# Mutating an antibody Fv against nucleoid-associated protein CL889_04565

The target was nucleoid-associated protein CL889_04565 from the Terrabacteria group, or possibly one domain of it.

Target sequence: MKWKQPQPKGNRNLLKQAQQIQSQIAKAQEEMDIAKVESSAGGGAVKVIATGKQTIDSITIDPSVIDAEDIDLLQDLIMTAVNDALEKSKALVNERMGAITGGLGLPGIL

Starting Fv: VH: QVQLVQSGAEMKKPGASVKVSCKASGYTPEVNFTHWVRQAPGQGLEWMGWIFPNVGFTNYAQKFQDWVTMTRDTSINTAYMELRLRSDDTAVYYCARLEITDDSPSFVDWGQGTLVTVSS VL: DIQMTQSPSFLSASVGDRVTITCRASQGIDNFLAWYQQKPGKAPKLLIYAASNLYRGVPSRFGGSGSGTEFTLTISSLQPEDFATYYCQQLLTAPPTFGPGTKVEIK

Modelled complex:
């Protein structure tokens, strides 16, 4: 969504609009900090939940992929799921913040 | 009046990163976006992006999107700009504060600048 | 992105001269334009905001005009302390781009 210019000059009060954007960003960040995303690898054998802070909340591993003779497979599945969860976490935050900033024209900021 | 004080000059090699600080003091402004602007020797001013230090939300210029990271430490009113350096990134790096006066934005307060020299 | 240009790139003038610097935007920016003065080794300093409004503490010999795509900065009587580079900046839309600068030197 593209940044849009405010309506023509008058008492539109860009200062109040900037303060509103700051408030909306702060509120959205609080919501994202506790938000969770899920990813998986190996057909669901490894599941990872990440937070909007880009931390890992939990990892669940199906015992069927735990094999001492093939540790490389387990490591690959974990890395895949973790990296994907962290990417989804970044995408969630970016989408939420983009919805706040992309619909409002705010000269000098957006 | 807001005063912005930046960290000292740095000399780095290509491939290294630099982290420049910008400490704000004075009253708390009603609009609190910290902008970063750089200036290569003998060249003009180039906007890099801003951070909203209250929560750490950022907006980067497209050119810097994969190279810059802006962060902050709210406990000491300090914003940071970290840049993964290439040989052409020698510049003075400024932080600046946007102010809205009479319904118009401008960069009112500027840090003193931080020279980052990249040499091989 | 909105591209900003300035003319001249360089000028040489005497103390007391009237100096005019022009700034052009690649598309309309209403009056969302600022002018800055920068002396060697120093940070830029705000002179003019909203195209024509003198920032507090700036000497009255500085003036700005224009709207839309064409803007001017005027120094009515150049003083020795006015040797600097002058930049315009559009602040309508991100990235808030700067002009390339106009260097003013004493003759």

The starting site combined a helical stretch from Leu14 to Gln29, the surface around Met97 and the tail from Pro107 to Leu110. Binder residues carry H: or L: and are numbered sequentially along each chain, not by an antibody scheme; target residues have no prefix. Every structure and binding outcome here came from computation, not experiment.

## Round 1

H:Asp103Gly + L:Phe32Tyr sharply decreased predicted affinity. In CDR-H3, H:Asp103 had hydrogen-bonded to the Leu14 backbone, while L:Phe32 in CDR-L1 lay against Leu14 and Pro107. No reliable pose emerged, but losing the carboxylate or adding a hydroxyl beside nonpolar residues could each have hurt.

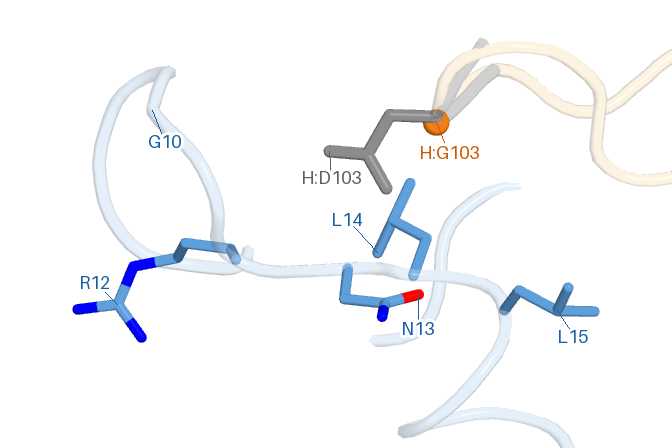
H:Asp103Gly overlaid on the earlier pose near Arg12, Asn13 and Leu14, with the old side chain gray, the new orange and target residues blue. These views use one predicted model apiece and draw its polar contacts as dashes; the discussion ignores those that don't recur across predictions.

## Round 2

The predicted effect of H:Val31Ser + L:Asn31Trp was negative. H:Val31 in CDR-H1 had rested on Ala18, and L:Asn31 in CDR-L1 had only grazed Lys9. The variant could not be placed confidently; lost hydrophobic packing and tryptophan's bulk were both possible causes.

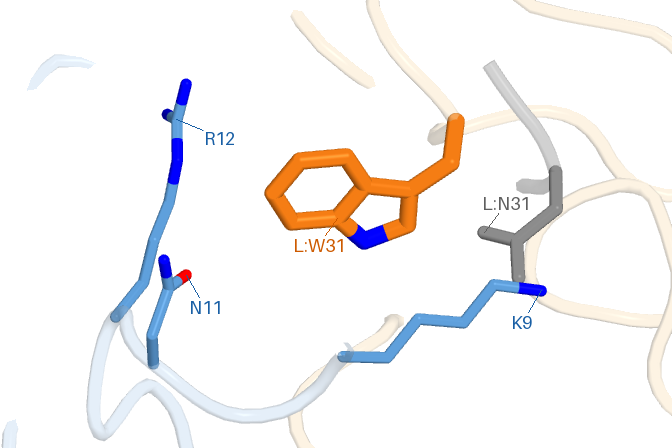
L:Asn31Trp with Lys9, Asn11 and Arg12.

## Round 3

H:Ile100Val + H:Pro105Val left predicted affinity about level, and the running best stayed. These CDR-H3 residues found new partners in a different pose: H:100 traded Leu14 and Leu15 for Ala18 and Gln22, and H:105 traded Pro107 for Leu15. The new packing apparently offset the old.

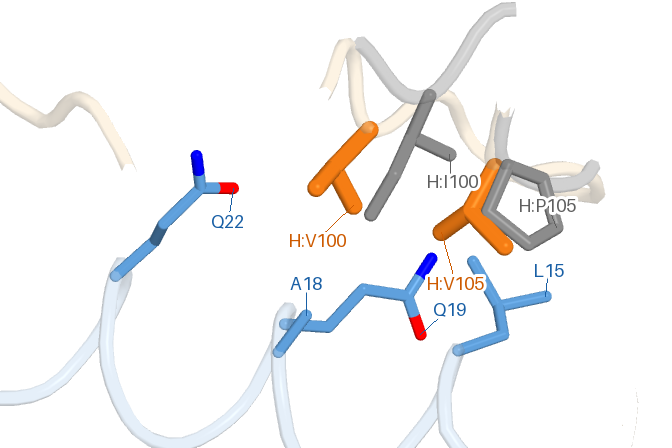
H:Ile100Val + H:Pro105Val near Leu15, Ala18 and Gln22, with the old binder overlaid on the new pose.

## Round 4

H:Phe52Gly + L:Asn31Gln made binding much less likely, by the model. The CDR-H2 ring of H:Phe52 had covered Gln22 and Ile25, whereas L:Asn31 contributed little. Removing the ring seemed the likelier cause, though no dependable pose supported this.

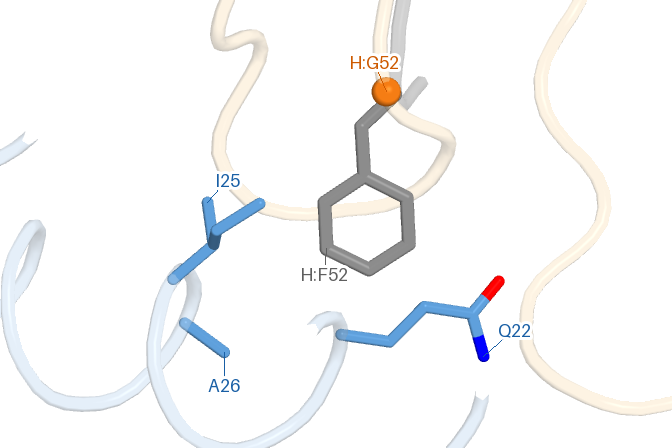
H:Phe52Gly overlaid on the earlier pose beside Gln22, Ile25 and Ala26.

## Round 5

With L:Asn31Asp + L:Pro96Leu, predicted affinity increased, and both were carried forward. L:Asp31 formed a salt bridge with Arg12, which the neutral amide could not. In CDR-L3, L:Leu96 reached Gly108, where proline had made no lasting contact. H:His35 and L:Thr93 also gained hydrogen bonds to the tail's backbone, so charge pairing and a snugger tail may both have helped.

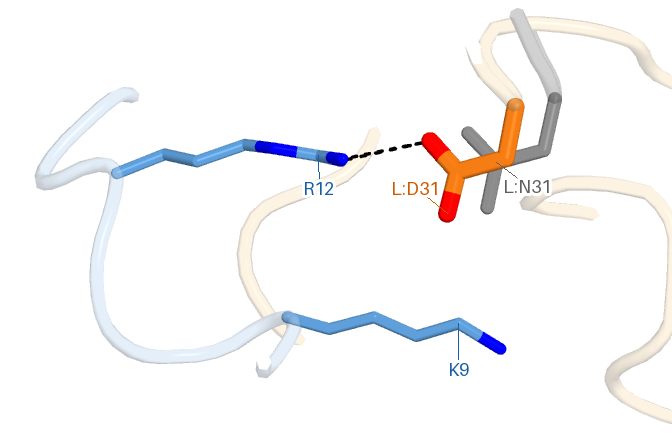
L:Asn31Asp with Lys9 and Arg12.

## Round 6

H:Phe52Ile + H:Pro105Val had a positive predicted effect and became the running best. H:Ile52 kept Gln22 but released Ile25, and H:Val105 touched Pro107 and Gly108 as proline had. These contacts did not explain the gain. Elsewhere, H:Val31 picked up Leu15 and Gln19, and H:Asp102 made a backbone hydrogen bond with Asn13.

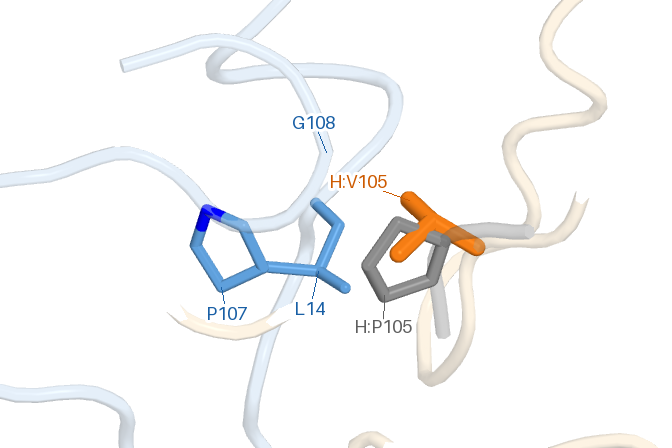
H:Pro105Val with Leu14, Pro107 and Gly108.

## Round 7

Predicted affinity decreased with L:Asp31Asn + L:Leu92Asn. L:31 lost its salt bridges to Lys9 and Arg12. In a different pose, L:92 in CDR-L3 exchanged packing on Pro6 for a backbone hydrogen bond with Leu14. Together with round 5, this suggested that the basic segment favored an acidic partner.

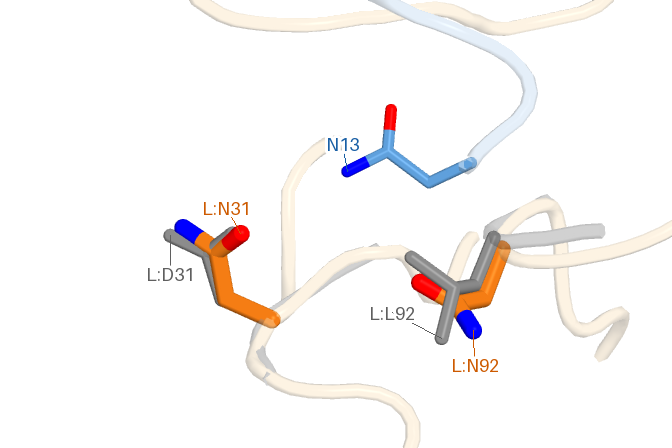
L:Leu92Asn + L:Asp31Asn near Asn13, with the old binder overlaid on the new pose.

## Round 8

H:Trp50Gly + L:Thr93Ser was less likely to bind, by the model. H:Trp50 in CDR-H2 had both covered Ile109 and hydrogen-bonded to its backbone; glycine did neither. L:Ser93 lost threonine's bond to the Leu110 backbone and merely brushed Ile109. The pose changed, plausibly because the tail's anchors were gone.

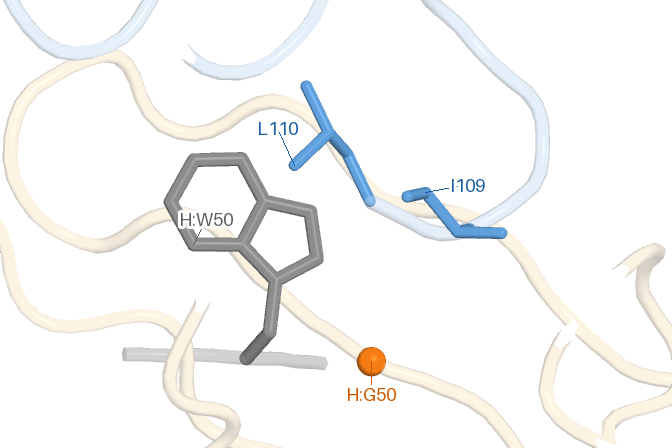
H:Trp50Gly with Ile109 and Leu110.

## Round 9

The predicted effect of H:Asp103Glu + L:Leu96Val was neutral, and neither was kept. The longer H:Glu103 extended aspartate's hydrogen bonding along the Gly10 to Arg12 backbone, and L:Val96 still met Gly108. Losses elsewhere, including H:Asn32's bond to Gln22, may have cancelled any benefit.

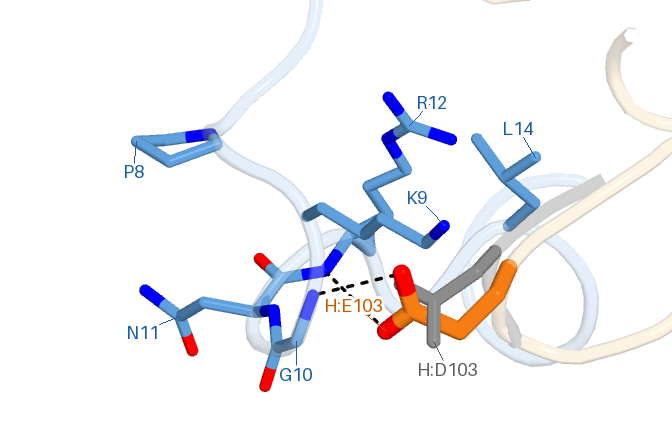
H:Asp103Glu with Lys9, Gly10, Asn11 and Arg12.

## Round 10

H:Phe33Tyr + L:Thr93Asp caused a large decrease in predicted affinity. The CDR-H1 ring at H:33 left Ile109 for Ala18 as the pose shifted, and L:Asp93 lost the bond to Leu110. Added polarity near the hydrophobic tail may have loosened its hold.

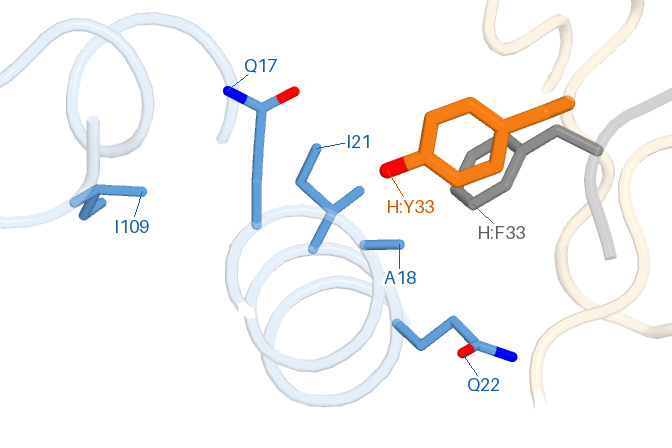
H:Phe33Tyr with Ala18, Gln22 and Ile109.

## Round 11

H:Val55Ile + L:Thr93Arg increased predicted affinity and replaced the running best. In CDR-H2, H:Val55 had touched Ala26; in a shifted pose, the larger isoleucine met Gln29, Met32, Val93 and Met97. L:Arg93 gave up the hydrogen bond to Leu110 and hardly touched it. The broader hydrophobic contact probably outweighed that loss and H:Glu30's new proximity to the target's like-charged Glu30, though neither mutation was tested alone.

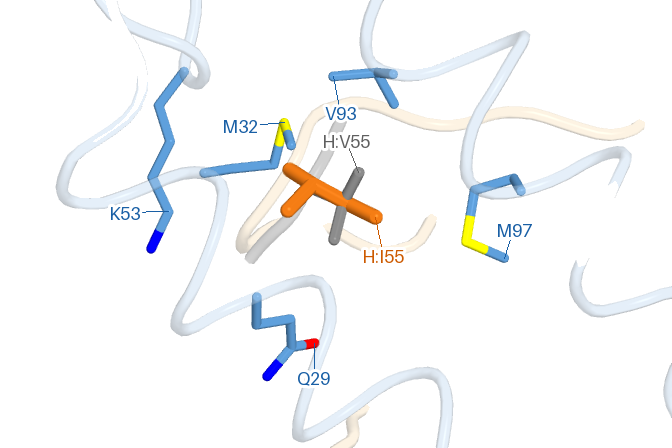
H:Val55Ile near Gln29, Met32, Val93 and Met97, with the old binder overlaid on the new pose.

## Round 12

By the model, H:Val31Asn + L:Leu92Trp was far less likely to bind. H:Val31 had by then settled on Ile25 and Ala26, whereas the polar asparagine only skimmed Gln22. L:Trp92 made a firmer contact with Leu14 than leucine had, but H:Ile52 lost Ile25. Uncovering this nonpolar patch was a plausible cost.

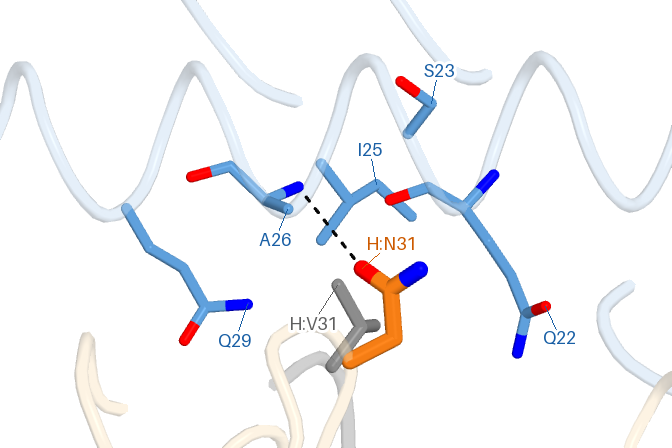
H:Val31Asn with Gln22, Ile25 and Ala26.

## Round 13

The predicted effect of H:Val31Leu + L:Phe32Arg was strongly negative. The pose shifted, and H:Leu31 sat on Leu15, Ala18, Gln19 and Gln22 instead of Ile25 and Ala26. L:Arg32 retained Leu14 and Pro107, lost Asn11 and Leu15, and brought positive charge close to Arg12. Repulsion and the displaced packing could both have contributed.

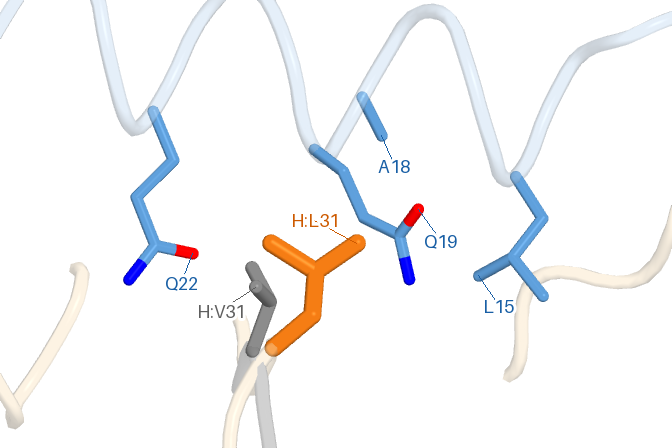
H:Val31Leu near Leu15, Ala18, Gln19 and Gln22, with the old binder overlaid on the new pose.

## Round 14

Predicted affinity fell steeply with H:Ile52Val + H:Asn54Ile, both in CDR-H2. H:Val52 still touched Ile25 and H:Ile54 still touched Gln29, but isoleucine could not reproduce asparagine's hydrogen bond to Lys53. The pose shifted, and H:Glu30 lost Ala26 and Gln29. The missing polar bond may have helped hold the loop in place.

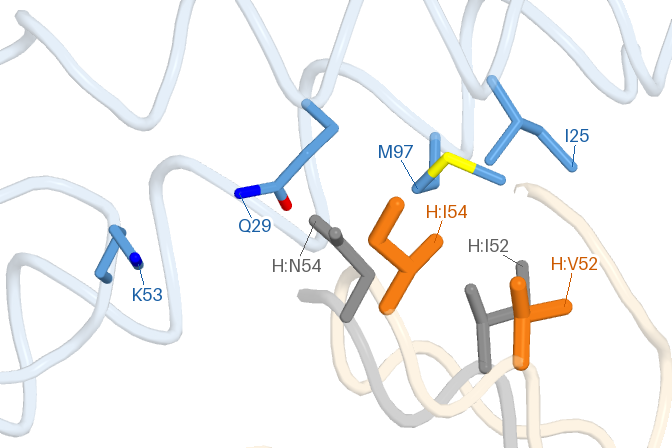
H:Ile52Val + H:Asn54Ile with Ile25, Gln29 and Lys53.

## Round 15

H:Phe33Met + H:Gly56Ala lowered predicted affinity. Methionine kept the Ile109 contact, and H:56 in CDR-H2 moved from grazing Gln54 to grazing Gln29. H:Glu30 slid back toward Gln19 and Gln22. The mutated residues' contacts explained little, though replacing a rigid ring or restricting the loop's glycine might have prompted the shift.

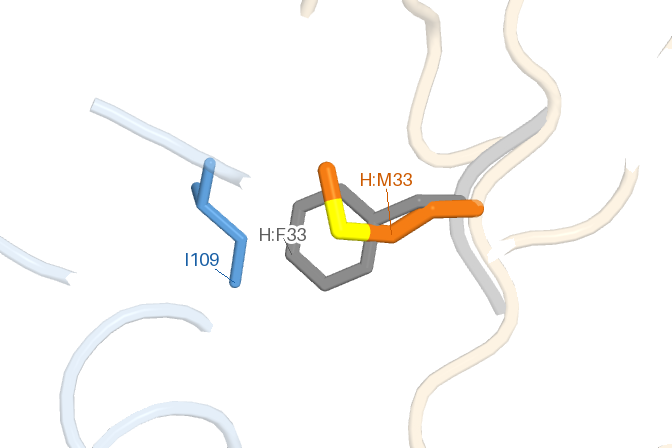
H:Phe33Met near Ile109, with the old binder overlaid on the new pose.

## The best design and the target's preferences

The round 11 design was best overall, with a confidently modelled interface and far higher predicted affinity than the start. It carried H:Phe52Ile + H:Val55Ile + H:Pro105Val + L:Asn31Asp + L:Pro96Leu + L:Thr93Arg.

Final Fv: VH: QVQLVQSGAEMKKPGASVKVSCKASGYTPEVNFTHWVRQAPGQGLEWMGWIIPNIGFTNYAQKFQDWVTMTRDTSINTAYMELRLRSDDTAVYYCARLEITDDSVSFVDWGQGTLVTVSS VL: DIQMTQSPSFLSASVGDRVTITCRASQGIDDFLAWYQQKPGKAPKLLIYAASNLYRGVPSRFGGSGSGTEFTLTISSLQPEDFATYYCQQLLRAPLTFGPGTKVEIK

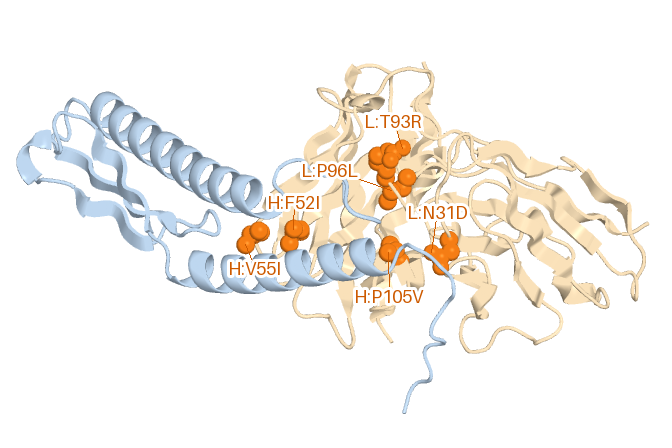
The final complex, with the target pale blue, the binder pale orange and side chains that differ from the start as orange spheres.

Because mutations came in pairs, individual preferences remained inferences. On the helices, the predictions favored branched hydrophobic residues: H:Val31 and H:Ile52 on Ile25, H:Ile100 on Ala18 and Gln22, and H:Ile55 on Met32, Val93 and Met97, alongside aromatic H:Phe57. H:Asn54 supplied a polar partner for Lys53.

At the tail, they favored aromatic H:Phe33 and H:Trp50 on Ile109, nonpolar H:Val105 and L:Leu96 on Pro107 and Gly108, and backbone hydrogen bonds from L:Leu91 and L:Ala94. Near the basic segment, they favored acidic L:Asp31, which ended up bonded to Asn11 rather than salt-bridged, and L:Phe32 over Leu14 and Leu15.

The predictions argued against glycine at H:50, H:52 or H:103, replacing H:Val31 or H:Phe33, losing the polar group at H:54, and placing positive charge beside Arg12.